Mutating a nanobody against a cupin barrel protein

The target is a Cupin 2 conserved barrel domain-containing protein from Gammaproteobacteria. The site lies mostly on its strands, where several leucines and a phenylalanine sit among polar and charged residues, and extends into nearby loops.

Target sequence: MTRQNRTINLCVTLLFCAPYSLAASSGQREVVLNNADVEVVRLTYPAGTESGMHTHTYDNRVVYFIKGGTLILIPEDSRKPSTKLLATDGQTLFLPATTHNVRNIGKMEVVILETELK

Starting nanobody (VHH): QVQLQESGGGLVQAGGSLRLSCAASGSTSGIITMGWYRQAPGKLRELVAAINQFGDTHYADSVKGRFTISRDNAKNTVYLQMNSLKAEDTAVYYCNALAQLARSLDNYWGQGTQVTVSS

Co-folded model of the target and the binder:
């Protein structure tokens, strides 16, 4: 399912977009630091929740798993295959900009610290 | 760059077993998750099973209890043991590796191996 009207700036508004009546439960997003150089966000995904289709506004980010788990990365183009990420606690990734939906398909809560590099 | 070489596909009767292998080479230290996807004619490629370097696993509901994914870290190889095969398991099976190399997190795919289950 592709969302056409994604918000490029200030990801907070994406969390309040009116969902379709059939939308899956959303995770939680909390901005914990924002300055001229970085935006640091804590993402909390209870089991079975998802981010929703969204675009990262900055070219690069660092992702740190406070609590790891099993995520499926769902690309915007539904004809492309989804990708399974089995992350451990402490896993750290350097990621380029992308548009995707991230779903927790595991049984345990996933908690991520995401640092956008401005 | 990660290269993936699959083997072990073939023709088998329903109820039979097959074991797929996928050897990874190249920049393998950046691999986070390996797994198997499958694609039947006219359908989208779908996840079958995945495993990380610490042995954590995930399975699609349609294969739980019949398929087992495992790995040999010394050989950078993952295996898919497929038991109690059904006609609906017929597909091209693709090995996948999710790897972080330098500045990107990318998927790498094998060429696919055909599994055909005759009824």
């Amino acid at each position: 399912m592709t969302r056409q009207n994604r918000t490029i700036n200030l990801c907070v508004t994406l969390l309040f977009c009116a969902p379709y009546s059939l939308a899956a439960s959303s995770g939680q997003r909390e901005v914990v630091l924002n300055n001229a150089d970085v935006e640091v966000v804590r993402l909390t995904y209870p089991a079975g929740t998802e981010s929703g289709m969204h675009t990262h506004t900055y070219d690069n980010r660092v992702v740190y798993f406070i609590k790891g788990g099993t995520l499926i990365l769902i690309p915007e183009d539904s004809r492309k295959p989804s990708t399974k990420l089995l992350a451990t606690d402490g896993q750290t990734l350097f990621l380029p900009a992308t548009t995707h939906n991230v779903r927790n398909i595991g049984k345990m809560e996933v908690v991520i610290l995401e640092t956008e590099l401005k | 760059q990660v290269q993936l070489q699959e083997s072990g596909g073939g023709l088998v009767q329903a109820g039979g077993s097959l074991r797929l292998s996928c050897a990874a080479s190249g920049s393998t230290s950046g691999i986070i998750t390996m797994g198997w996807y499958r694609q039947a004619p006219g359908k989208l490629r779908e996840l079958v099973a995945a495993i990380n370097q610490f042995g954590d696993t995930h399975y699609a509901d349609s294969v739980k209890g019949r398929f087992t994914i495992s790995r040999d870290n010394a050989k950078n190889t993952v295996y898919l043991q497929m038991n109690s095969l059904k006609a609906e398991d017929t597909a091209v099976y693709y090995c996948n590796a999710l790897a972080q190399l330098a500045r990107s997190l990318d998927n790498y795919w094998g060429q696919g191996t055909q599994v055909t289950v005759s009824s």

Residues are numbered sequentially along each chain, not by an antibody scheme. Nothing here is measured at the bench: structures and binding effects alike are computed predictions. Each design is compared with its parent, the best design so far.

1. Q: Binder L98, in CDR3, rests against target T83 and L85. What does L98I do? A: The predicted effect is strongly negative, and no reliable pose emerges. Isoleucine branches closer to the backbone, which may alter the fit in this sequence, but the contacts do not explain so large a loss.

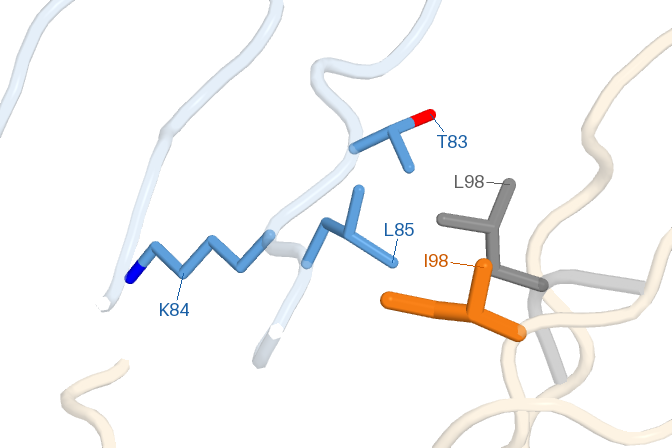
L98I beside target T83, K84 and L85, with the old side chain gray, the new one orange and target residues blue. In every panel, a dashed line is a polar contact in that particular model; a bond that most other predictions lack is treated as absent in the text.

2. Q: What about L101V and D106E, at CDR3 positions with no consistent target contact? A: The predicted effect is positive, and both carry forward. Neither new residue settles against the target, but binder S104 now meets target P96, and binder L105 reaches target L93. The pair may act indirectly by adjusting the loop.

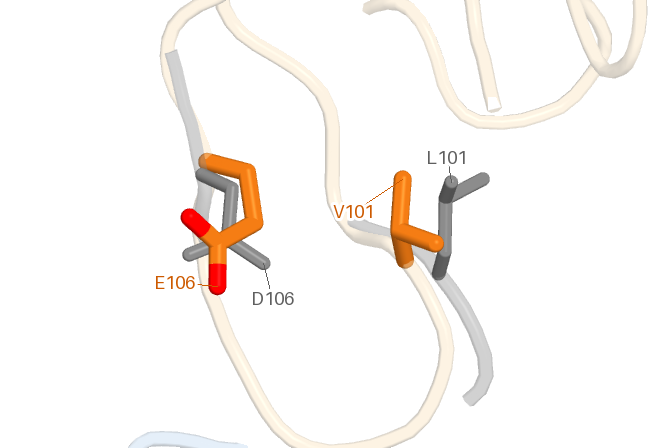
L101V and D106E, with no target residue near enough to draw.

3. Q: Binder N52, in CDR2, touches target L86 and hydrogen-bonds to its backbone. In CDR3, S104 meets target P96, and L105 covers target L93 and L95. How do N52L, S104A and L105Y fare? A: Their predicted effect is strongly negative, leaving the binder's placement uncertain. Losing the amide at 52 or crowding the target leucines with tyrosine could each contribute.

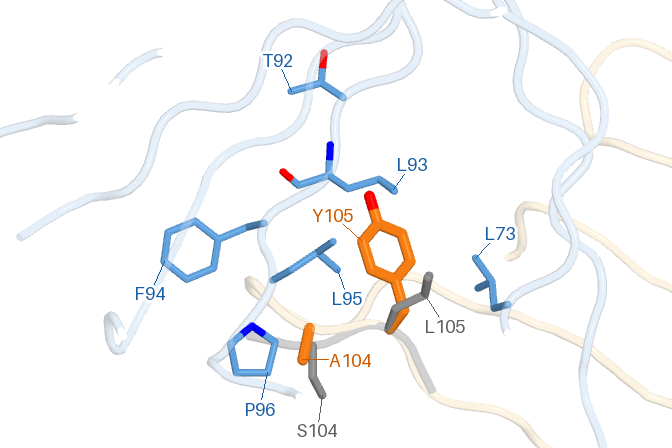
L105Y and S104A overlaid on the parent's pose, near target L93, F94, L95 and P96.

4. Q: In CDR2, F54 leans on target T88 and D56 grazes target L86 and T88, while CDR3's L98 touches target L85. What follows from F54K, D56E and L98I? A: Together they have a positive predicted effect, making this the parent. K54 keeps the T88 contact, E56 stays peripheral, and I98 meets target T83 and L85. Binder N52 gains target T88, and binder R103 hydrogen-bonds to the target D59 backbone. Against that, binder Y37 loses its backbone bond to target K84, S104 leaves target P96, and binder K64 nears the like-charged target K107. The effect of L98I apparently depends on the surrounding sequence.

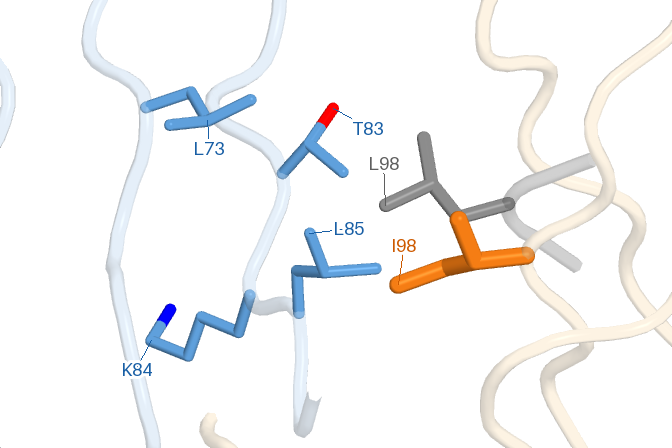
L98I among target L73, T83, K84 and L85.

5. Q: Binder N52 now contacts target L86 and T88. What happens with N52T? A: The predicted effect is negative. Threonine keeps both contacts, and binder K54 and E56 gain hydrogen bonds to the target's D89 backbone and T88, respectively. Binder H58 loses target I105, but the contacts do not clearly explain the decline.

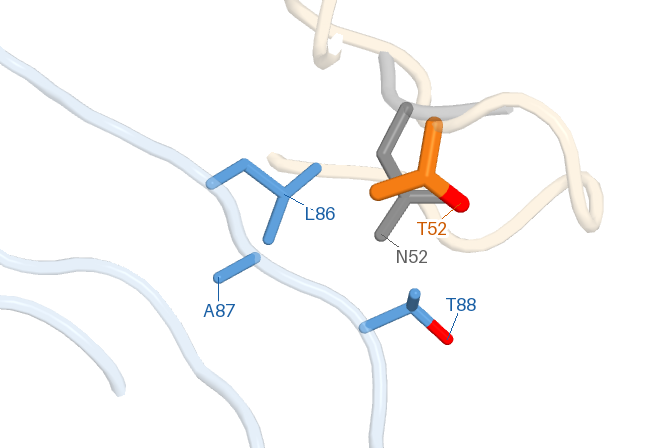
N52T next to target L86, A87 and T88.

6. Q: Binder I32, in CDR1, nestles against target L85, Q91 and L93. What does I32K bring? A: It brings a large negative predicted effect and no dependable pose. Placing a charge between leucines probably costs lysine its hydration without supplying a partner.

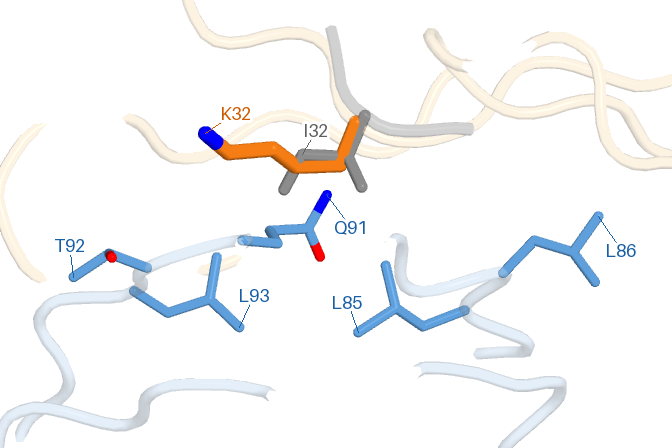
I32K with target L85, Q91 and L93.

7. Q: In CDR2, I51 only brushes target L86, while N52 contacts target L86 and T88. What comes of I51Y with N52D? A: The predicted effect is sharply negative, and the complex cannot be modelled confidently. A bulky ring might distort CDR2, or aspartate's charge might sit poorly beside target L86. This design cannot separate the two.

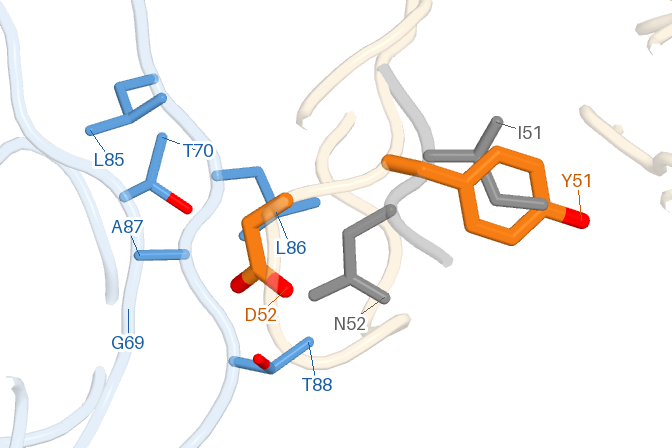
N52D and I51Y overlaid on the parent's pose, near target L86, A87 and T88.

8. Q: Binder T33, in CDR1, touches target L86 and hydrogen-bonds to its backbone. In CDR3, I98 meets target T83 and L85, and Q100 bonds to the target F94 backbone. What do T33L, I98L and Q100L do? A: Their combined predicted effect is strongly negative, with no settled pose. Leucine side chains cannot form hydrogen bonds, so the binder plausibly loses its polar anchors on the target's strands.

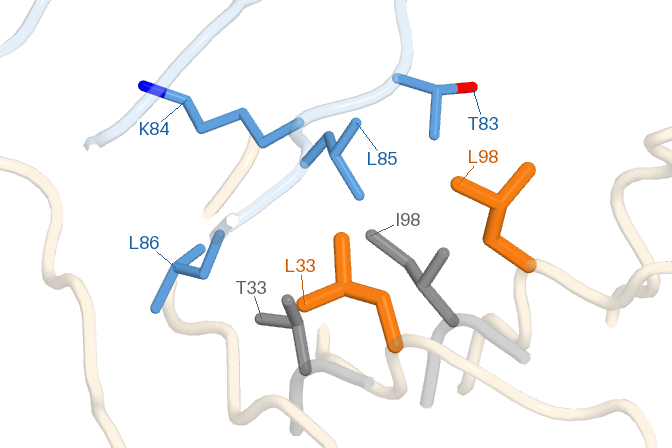
I98L and T33L along target T83, K84, L85 and L86.

9. Q: Binder I32 lies against target L85, Q91 and L93, and its neighbour T33 bonds to the target L86 backbone. How does I32E with T33L turn out? A: The predicted effect is heavily negative, and no trustworthy pose results. Both a charge on a mostly nonpolar patch and the loss of threonine's hydroxyl are likely liabilities.

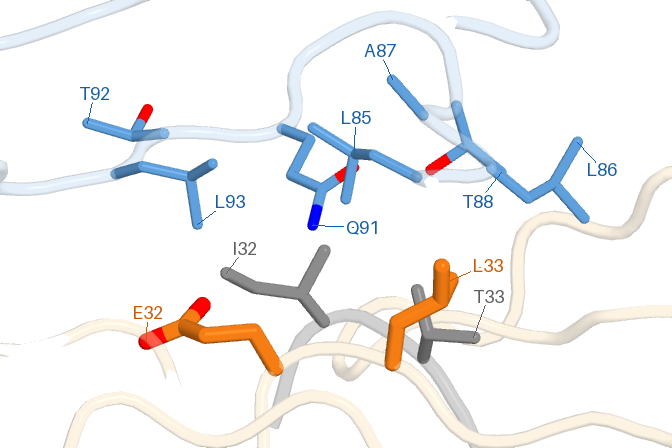
I32E and T33L near target L85, L86, Q91 and L93.

10. Q: Binder I32 contacts that same patch, while binder E56 skims target L86, A87 and T88. What about I32Y with E56V? A: A large negative effect is predicted, with the binding arrangement unresolved. Tyrosine may be too big for the space at 32, though E56V could share the blame.

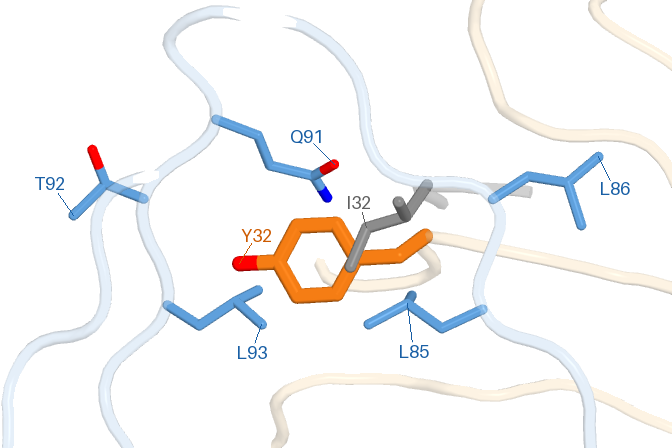
I32Y facing target L85, Q91 and L93.

11. Q: Binder L105 sits on target L93 and L95. What is the result of L105K? A: The predicted effect is strongly negative, and the binder finds no reliable placement. This suggests that the target leucines need a nonpolar partner, a role that charged lysine fills poorly.

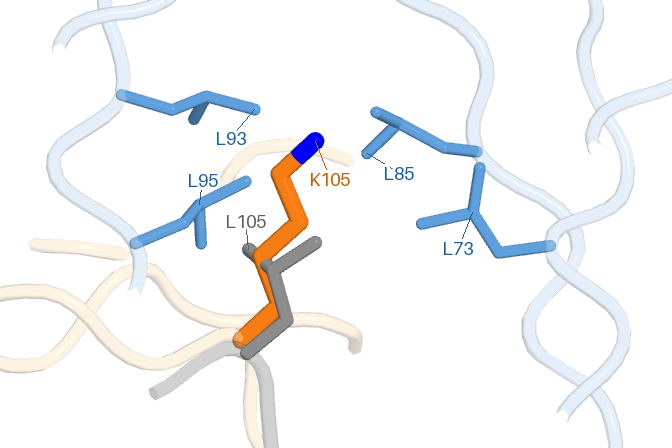
L105K overlaid on the parent's pose, near target L73, L85, L93 and L95.

12. Q: CDR2's I51 and T57 lightly touch target L86, and binder L105 covers target L93 and L95. What happens with I51K, T57F and L105T? A: The predicted effect is markedly negative. Positions 51 and 57 stay marginal, while T105 hydrogen-bonds to the target F94 backbone and keeps L95 but loses L93. Framework Y37 and R45 gain contacts, whereas binder N52 and I98 lose target T88 and T83, respectively. The new bonds may not repay the lost packing, although lysine at 51 could also unsettle the nanobody.

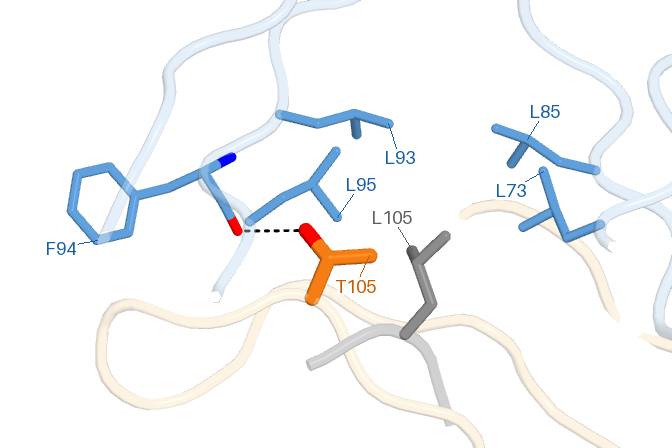
L105T beside target L93, F94 and L95.

13. Q: Binder I32 touches target L85, Q91 and L93, and binder T33 holds the target L86 backbone. How do I32L and T33L perform? A: Their predicted effect is strongly negative, without a convincing pose. Keeping 32 hydrophobic is not enough here. The missing hydroxyl at 33 is a plausible cause, but T33L is never tested alone.

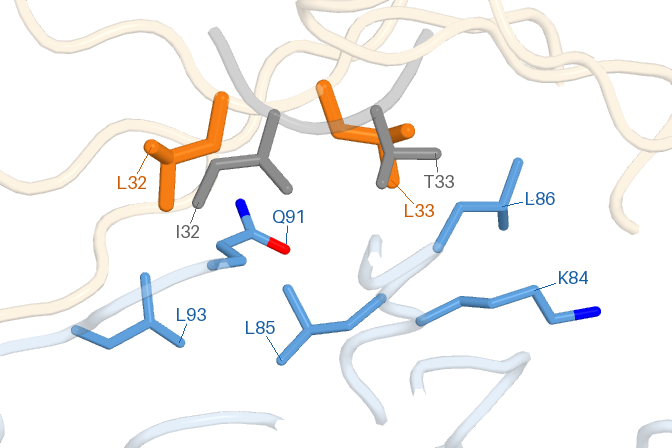
I32L and T33L with target L85, L86, Q91 and L93.

14. Q: Binder I51 scarcely reaches target L86. What does I51F change? A: The predicted effect is negative. F51 remains just as marginal, and binder H58 gains contact with target L86. The interface offers no clear explanation, so the cost may lie in the nanobody's own packing.

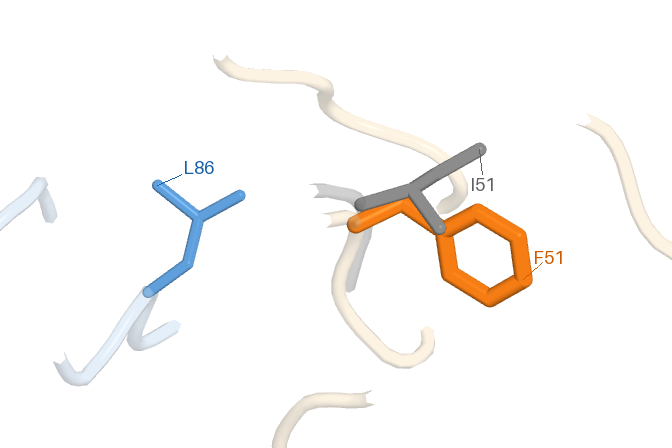
I51F near target L86.

15. Q: CDR2's A50 and I51 graze target L86, while binder L105 rests on target L93 and L95. What follows from A50I, I51F and L105P? A: The predicted effect is severely negative, and the pose becomes uncertain. I51F is already unfavourable alone, and proline may both bend CDR3 and uncover the target leucines. The part played by A50I is unknown.

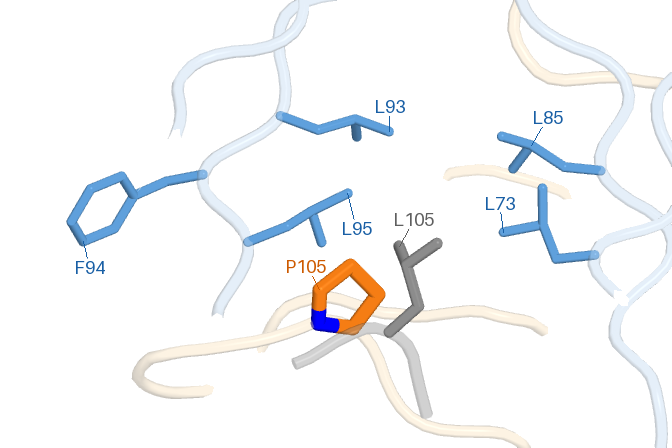
L105P overlaid on the parent's pose, near target L93, F94 and L95.

16. Q: In CDR2, K54 meets target T88, E56 skims target L86 to T88, and H58 lies against target T70 and I105. What do K54D, E56K and H58N do? A: They have a large negative predicted effect. D54 still meets T88, but K56 only brushes target L86 and D89, and N58 hardly reaches target T70 and L86. Reduced packing at 58 may matter, as may an acid at 54 near target D89.

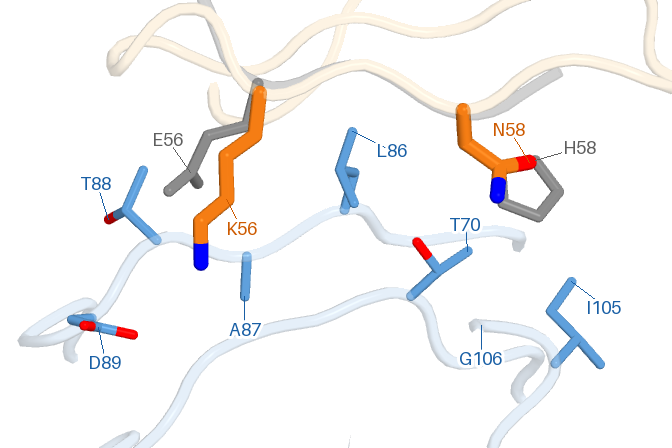
H58N and E56K with target T70, L86, D89 and I105.

17. Q: Binder Q53, in CDR2, has no lasting target contact, and H58 touches target T70 and I105. What about Q53E with H58D? A: The predicted effect is positive, and both mutations join the parent. E53 just brushes target Q91, while D58 contacts target L86 and forms a salt bridge with target K84. Binder T33 gains target L85, and Y37 gains target T83 and its former K84 backbone bond. Binder K64 moves away from target K107, although N52 and R103 lose target T88 and D59, respectively. Charge pairing is a plausible benefit, but neither mutation is isolated.

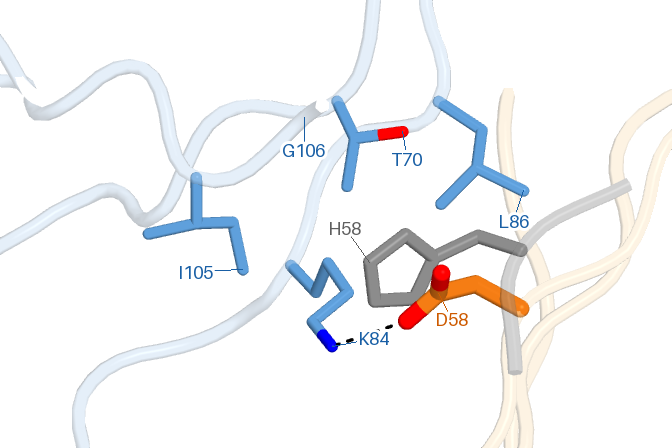
H58D among target T70, K84, L86 and I105.

18. Q: Binder A50 now rests against target L86. What does A50L do? A: Its predicted effect is positive, and it is kept. L50 also contacts L86, probably covering that nonpolar side chain more fully. Binder I32 gains target L93, and N52 regains target T88. Binder D58 gives up packing against target K84 and hydrogen-bonds to target T70, while Y37 loses the contacts it just gained.

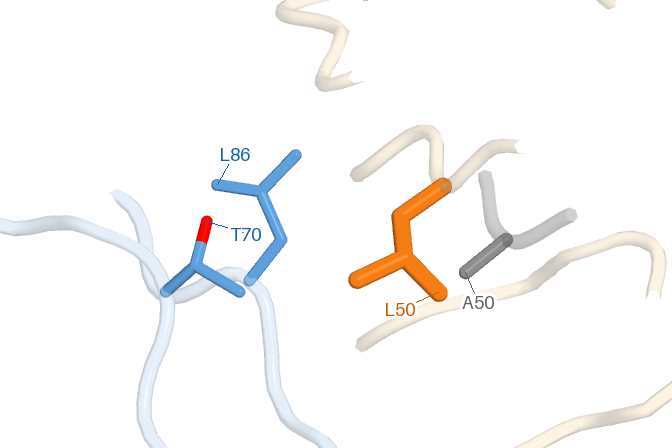
A50L beside target T70 and L86.

Design 18 is the best overall, with a strongly positive predicted effect relative to the start. It carries A50L, Q53E, F54K, D56E, H58D, L98I, L101V and D106E, and its interface is modelled with confidence.

Final sequence: QVQLQESGGGLVQAGGSLRLSCAASGSTSGIITMGWYRQAPGKLRELVALINEKGETDYADSVKGRFTISRDNAKNTVYLQMNSLKAEDTAVYYCNAIAQVARSLENYWGQGTQVTVSS

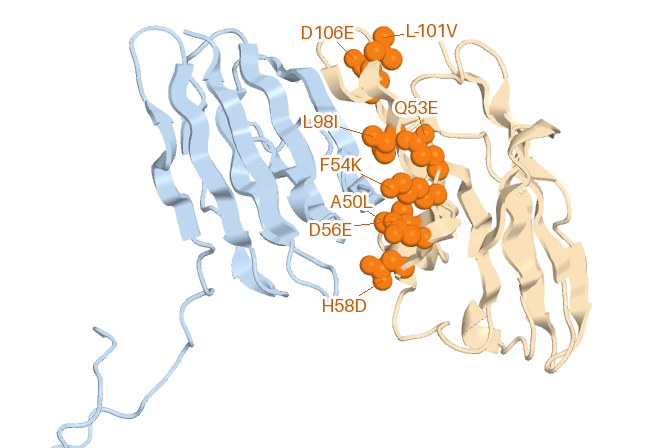
The whole final complex, with the target pale blue, the binder pale orange and side chains that differ from the start as orange spheres.

The predictions favor a binder that covers this target's leucines with aliphatic side chains: I32 on target L85 and L93, L50 on target L86, and L105 on target L93 and L95. Around these, they favor polar residues that hydrogen-bond to the target backbone: binder T33 and N52 to L86, Q100 to F94, K54 to D89, and R103 to D59. Binder D58 and N107 add bonds to target T70 and T83, respectively, and binder I98 rests on T83, though its value depends on context.

The clearest things to avoid are lysine at binder 32 or 105, threonine at 52 and phenylalanine at 51. Every design that replaces I32, T33, I51, N52 or L105 is predicted to do worse than its parent, though many combine several mutations. Even added hydrogen bonds do not make those replacements pay in the predictions.